# Shaping a nanobody to a TNase-like domain

How can a binder cover exposed greasy side chains while also accommodating the charged ones beside them? That is the problem posed by this site on a TNase-like domain-containing protein from Alphaproteobacteria, where leucines and a proline lie close to an arginine and a glutamate.

The target sequence: MLLQQGLARAFPLDDIPMLNDALYAAEATARAQNIGFWASARNALYAAGDEAVMAQKAGEFAIVTGPIRSATKVDGTVYLNFGDDWRTDFTIRLLWPIRRTLPKGQRDPSWWAHKTVEVRGVLEDLNGPLVTPLAPAQIRVLPASPTRQSDPAP

The starting binder, a 120-residue nanobody: EVQLAESGGGLVEPGGSLRLSCAASGRISDLYSVGWGRQAPGKQRELVATIFDNGIINYVDSVKGRFTISRDNAKNTVYLQMNSLKPEDTAVYYCNARTRGGKYNGDTSWGQGTQVTVSS

Here is the predicted structure of the unmutated complex.
């Protein structure tokens, strides 16, 4: 429908795996064919390292992809950090209502380190650009990079 | 420091309703979170409802579906609508705020509390 025609972007609001998989599959069809939103530079796709661009986009919807550098838990919230400068780097905030719905193991901050993720939501500004998933399906772990073992070298 | 003042507590029958209000000294839209906690006699204080800066709301399971937290940024006021009250909801209810600060969040403030008593 709209997702397959590139007229909408998937934004799952609950944790219904079969529905959410169908939404992402329909969107992926439009993305692969460069249809609608995906045919232009205004498709709201960012790399996690595009923090300067995203900093100008607070309040706008974004889809952000990148490798997590570190994960820190503070007062029940997990922060997924994507760089070395906490004041300006992109961050994902996993609030406790969302964290408690995650699969076993994924609630542990250490599980997220060095995973590559795609996350979507409205960009916020909290010591740099920030996304806070409203449902666990809004953050997806992507397949592992084939070069993962060389991460701090060279 | 955020100053918080609660009102609206009182005595109510089981099944009844109360609405708590909390006036804040600063702009609540600038806070990391606002919320309500309660302390029943002989128990530790527990958070029961929280609104985060992005609008996400958390409730503890024992009040979910019965309590509704809301805020009015123009009035710097946080509300807790309590419906279908039960005797186990009897407690001193405290307004709560957490500032933004440091890397993630800042200091926590609590109000003076307002008594809610649910009894037949």

All structures and binding changes here are computed predictions, not measurements. Residues are numbered sequentially along each chain, without an antibody numbering scheme.

At the start, the binder's CDR2 loop rests on the target's L95, P97 and L134 and forms a salt bridge with its R93. CDR3 reaches the target's D75, Y79, W86 and N127. Each variant is built on the current lead, the best design so far, and compared with it.

1. What does N54→V do in CDR2, where the asparagine only grazes the target's R93, L95, E124, T132 and L134? The variant scores above the starting design and becomes the current lead. Valine packs against T132 and L134, and the binder's F52, I56 and K103 also pick up contacts. A compact nonpolar side chain probably suits this spot better than an amide with no hydrogen bond to the target.

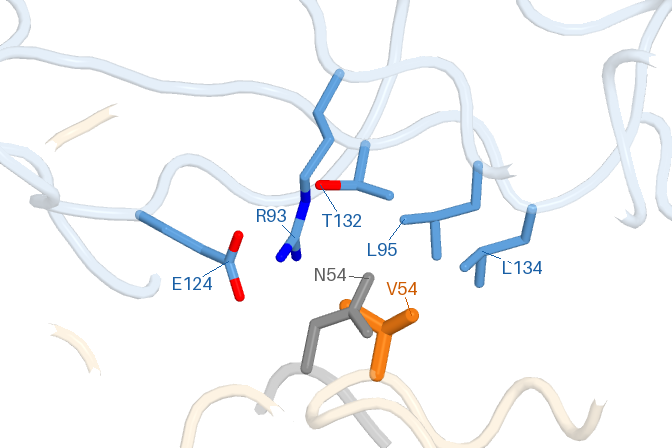
N54→V beside the target's R93, L95, E124, T132 and L134, with the old side chain in gray, the new one in orange and target residues in blue. Only one of the repeated predictions is pictured each time, with dashes for its possible hydrogen bonds; the text goes by what most predictions agree on, which may be fewer bonds.

2. Does I56→L matter, when isoleucine already lies against the target's L95, P97, I98 and L134? It scores above the current lead and is carried forward. Leucine touches the same residues, while the binder's Y59 gains a backbone hydrogen bond to the target's R100 and its N58 leaves P97. Moving the side chain's branch point may let the loop settle more comfortably on this hydrophobic patch.

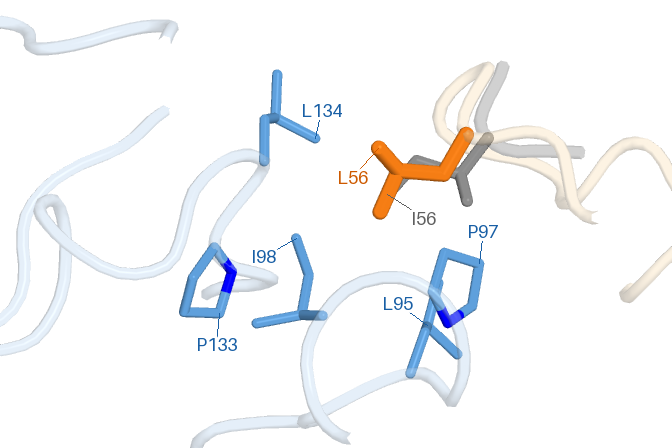
I56→L with the target's L95, P97, I98, P133 and L134.

3. How does Y59→T fare, at a CDR2 residue whose backbone hydrogen-bonds to the target's R100? It scores about level, so tyrosine stays. Threonine makes the same bond, and the binder's N58 now touches the target's W96. A main-chain contact presumably has little need of the ring.

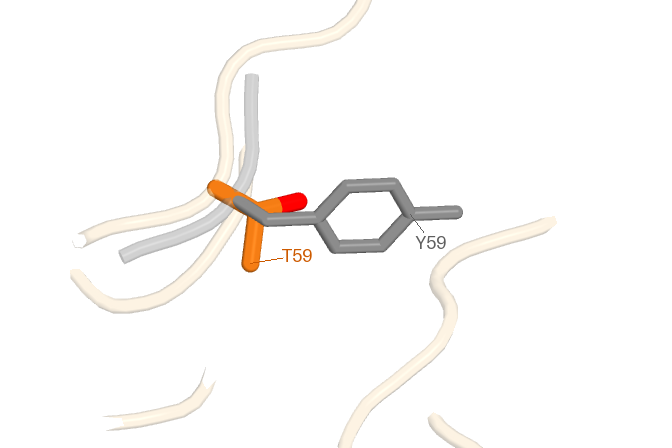
Y59→T, with no target residue near enough to be drawn.

4. What about V54→I/L56→N/Y104→V together? In the current lead, V54 meets the target's T132 and L134, L56 covers the hydrophobic patch, and Y104 in CDR3 leans on the target's V74 and Y79. The variant scores far below and is dropped. No reliable binding arrangement is predicted. Putting polar asparagine on the patch is a plausible cost, but no single change can be blamed.

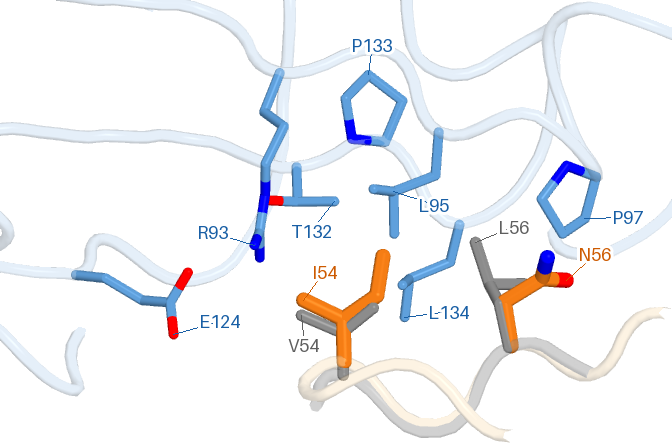
L56→N and V54→I laid onto the earlier design's pose, near the target's R93, L95, P97, E124, T132 and L134.

5. What happens with D53→P, given that the aspartate pairs with the target's R93 but also sits near its like-charged E124? The score falls far below the current lead's, and aspartate is kept. Proline packs on R93 and L95 but cannot form a salt bridge. Losing that pairing probably outweighs any relief from E124, and proline's rigid backbone may also distort the loop.

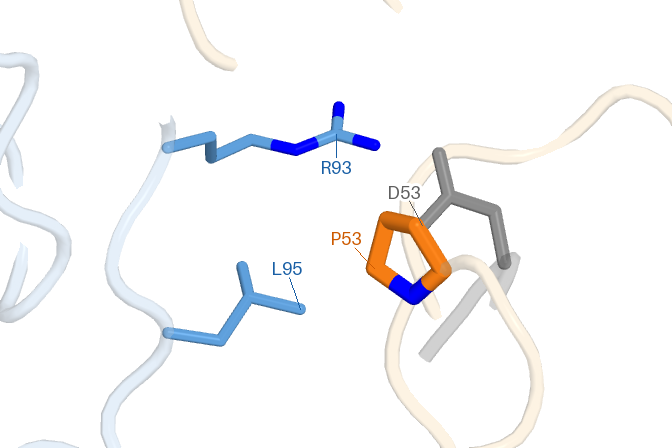
D53→P next to the target's R93 and L95.

6. How does V54→H compare, replacing the valine that rests on the target's T132 and L134? It scores far below the current lead and is discarded. Histidine keeps both contacts, and it also packs against and hydrogen-bonds to the target's E124. Those additions do not explain the drop, though a larger, polar ring may sit awkwardly here.

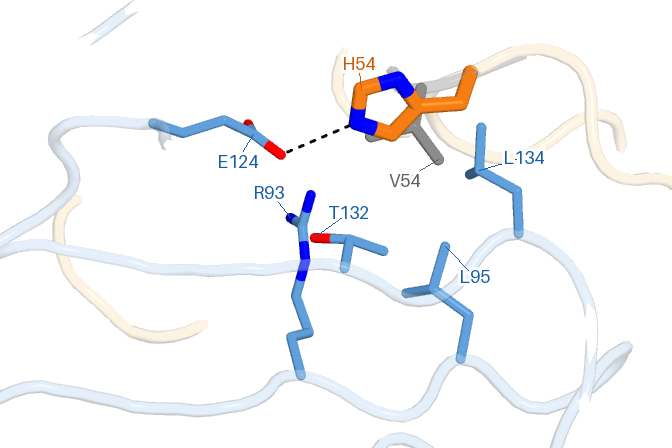
V54→H among the target's R93, L95, E124, T132 and L134.

7. And V54→R, at that same contact with the target's T132 and L134? This variant lands far below the current lead, with no dependable model of the complex, so valine remains. Arginine could in principle pair with the target's E124, but it is long and would bring positive charge near the target's R93. Either size or charge could be the trouble.

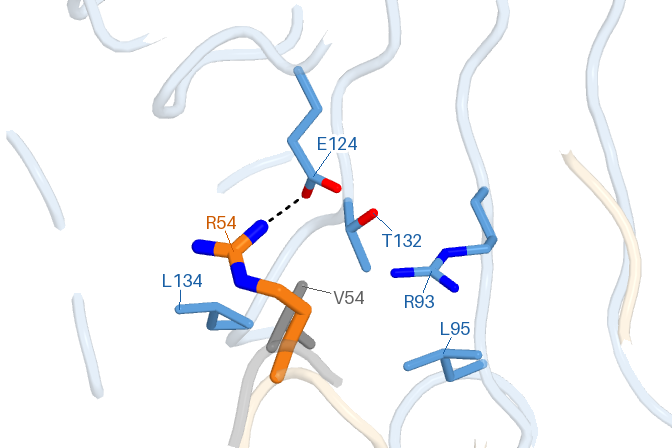
V54→R with the target's R93, L95, E124, T132 and L134.

8. What follows from Y104→Q, which removes the ring lying against the target's V74 and Y79? The score is about unchanged, and the current lead stands. Glutamine only brushes Y79, suggesting that tyrosine's packing brings little net benefit.

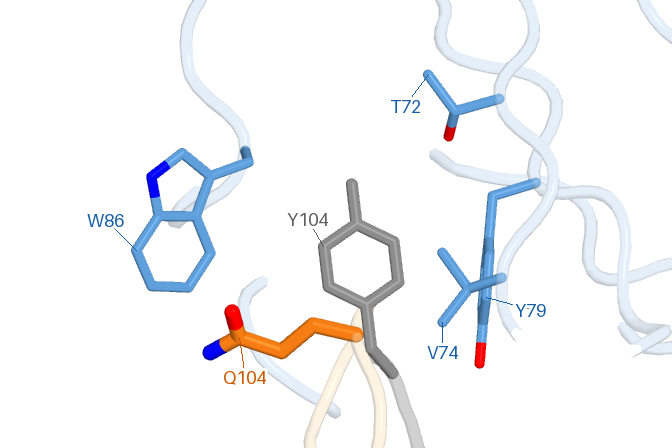
Y104→Q near the target's T72, V74, Y79 and W86.

9. Does Y59→W make a difference, enlarging the residue whose backbone meets the target's R100? It scores on a par with the current lead and is not adopted. The backbone hydrogen bond persists. With tyrosine, threonine and tryptophan all comparable, the side chain seems to matter little.

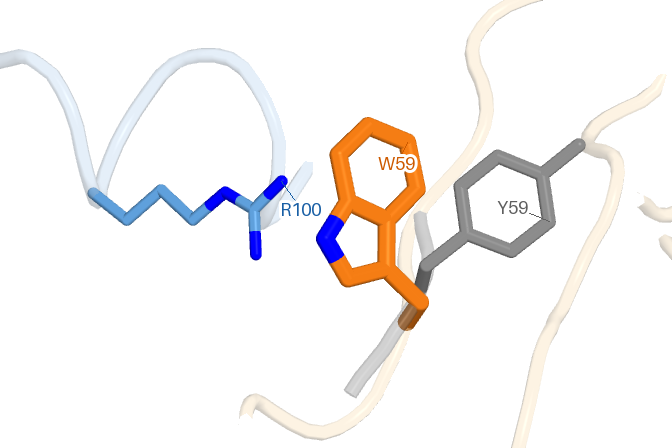
Y59→W beside the target's R100.

10. How does V54→Y do, putting an aromatic ring where valine touches the target's T132 and L134? It scores far below the current lead and is set aside. The prediction yields no trustworthy placement on the target. Histidine, arginine and tyrosine differ in chemistry but are all much larger than valine, which points to limited room.

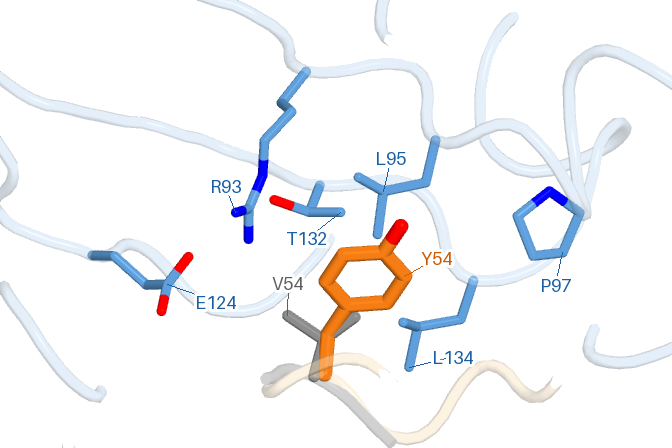
V54→Y laid onto the earlier design's pose, with the target's R93, L95, P97, E124, T132 and L134.

11. What does F52→P do to the CDR2 residue that lies across the target's L95 and P97? The variant scores far below the current lead, so phenylalanine stays. No convincing complex emerges. Proline removes a broad packing surface and constrains the backbone, and either could be responsible.

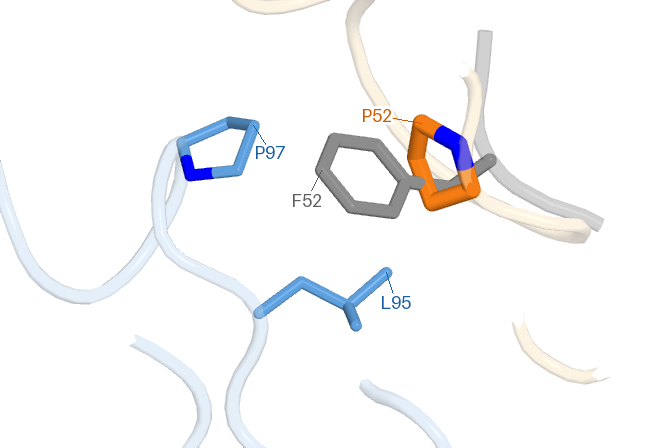
F52→P by the target's L95 and P97.

12. What comes of K103→H in CDR3? The lysine hydrogen-bonds to the target's T91 and to the backbone of its W86, D89 and N127, and packs on T91 and N127. The variant scores about the same, and lysine is retained. Histidine keeps the W86 bond, adds one to the target's N81 and packs on W86 and T91, while the binder's G102 backbone bonds to N127. One polar network appears to substitute for another.

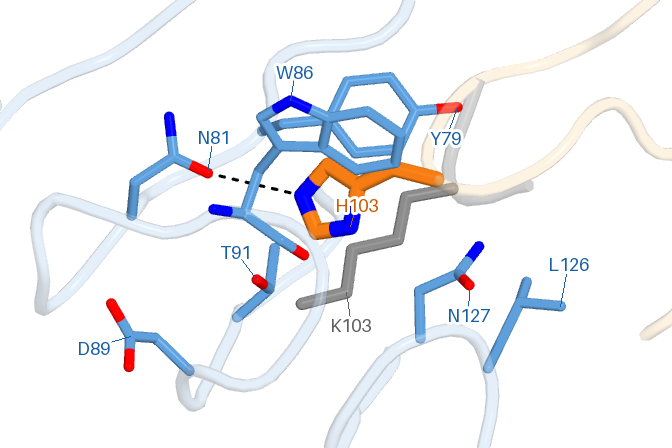
K103→H among the target's Y79, N81, W86, D89, T91, L126 and N127.

13. Does I57→S matter, at a CDR2 residue that only skims the target's P97? Its score roughly matches the current lead's, and it is not carried forward. Serine is just as peripheral. Small shifts elsewhere, with the binder's N58 reaching P97 and its L56 leaving the target's L95, may offset one another.

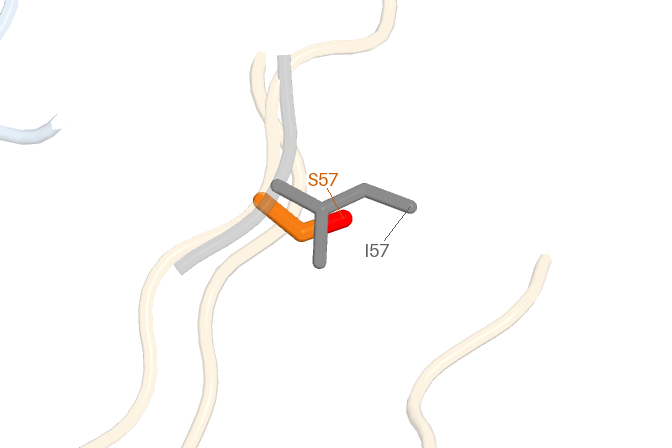
I57→S, with no target residue close enough to show.

14. What about Y104→F, which takes just the hydroxyl off the ring touching the target's V74 and Y79? It scores above the current lead and replaces it. Phenylalanine packs on Y79 but no longer on V74, and the binder's Y32 in CDR1 gains a hydrogen bond to Y79. The binder's N58 meets the target's W96, and the binder's R100 approaches the like-charged R93. Since glutamine changed little, the gain may come from having a ring without a polar tip, though the contacts do not settle this.

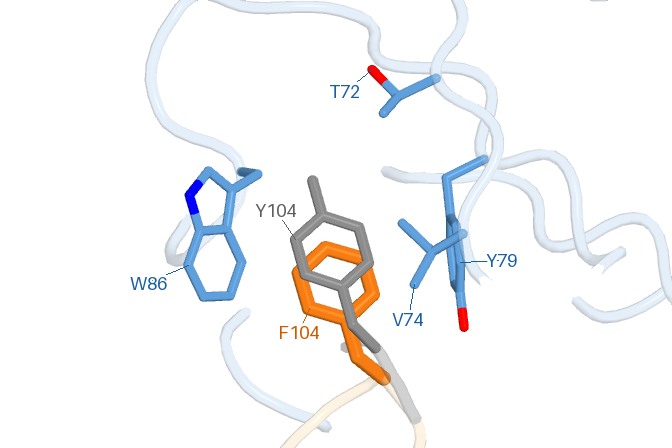
Y104→F with the target's T72, V74, Y79 and W86.

15. How does F52→Y/I57→T/T108→E perform? F52 covers the target's L95 and P97, I57 hardly reaches P97, and T108 in CDR3 has no consistent target contact. The combination scores above the current lead, and all three changes are kept. Y52 preserves the packing, T57 stays marginal and E108 makes no lasting contact. Elsewhere, the binder's R98 packs on the target's D75 and its N105 bonds to the backbone of V74, while its L56 and N58 lose contact with P97 and W96, respectively. The gain cannot be assigned to any one change.

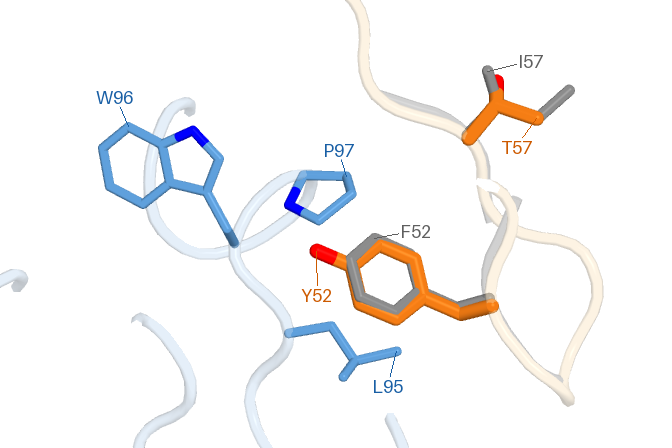
F52→Y and I57→T near the target's L95, W96 and P97.

16. What does Y52→S do, replacing the ring on the target's L95 and P97 with a small polar group? It scores far below the current lead and is not kept. The binder has no reliably predicted position. Serine lacks proline's backbone constraint yet also fares badly, so the missing aromatic surface is the likeliest shared cause.

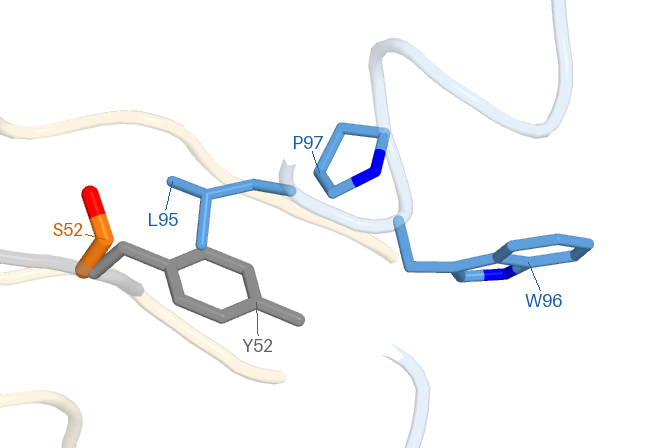
Y52→S laid onto the earlier design's pose, by the target's L95, W96 and P97.

The best design overall is variant 15, carrying F52→Y/N54→V/I56→L/I57→T/Y104→F/T108→E. It scores far above the start, and its interface is predicted with confidence.

Its sequence: EVQLAESGGGLVEPGGSLRLSCAASGRISDLYSVGWGRQAPGKQRELVATIYDVGLTNYVDSVKGRFTISRDNAKNTVYLQMNSLKPEDTAVYYCNARTRGGKFNGDESWGQGTQVTVSS

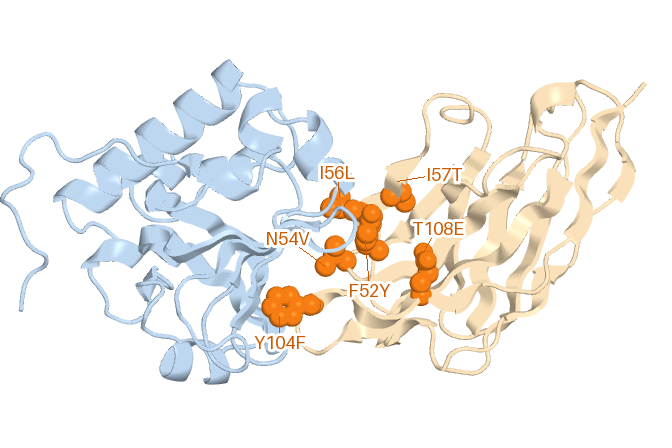
The whole final complex, with the target in pale blue, the binder in pale orange and side chains that differ from the start as orange spheres.

For this target, the predictions favor a closely fitted CDR2. That means an aromatic ring at binder position 52 over the target's L95 and P97, aspartate at 53 paired with its R93, a small nonpolar valine at 54 against its T132 and L134, and leucine at 56 on its L95, I98 and L134. In CDR3 they favor phenylalanine at 104, which ends up against the target's Y79 and W86, and accept lysine or histidine as the hydrogen-bonding residue at 103. The binder's Y32, D61, R98 and N105 add polar contacts in the final model, but none was varied. Positions 57 and 59 appear tolerant. The changes to avoid, by these predictions, are bulky residues at 54, proline at 53 and loss of the ring at 52.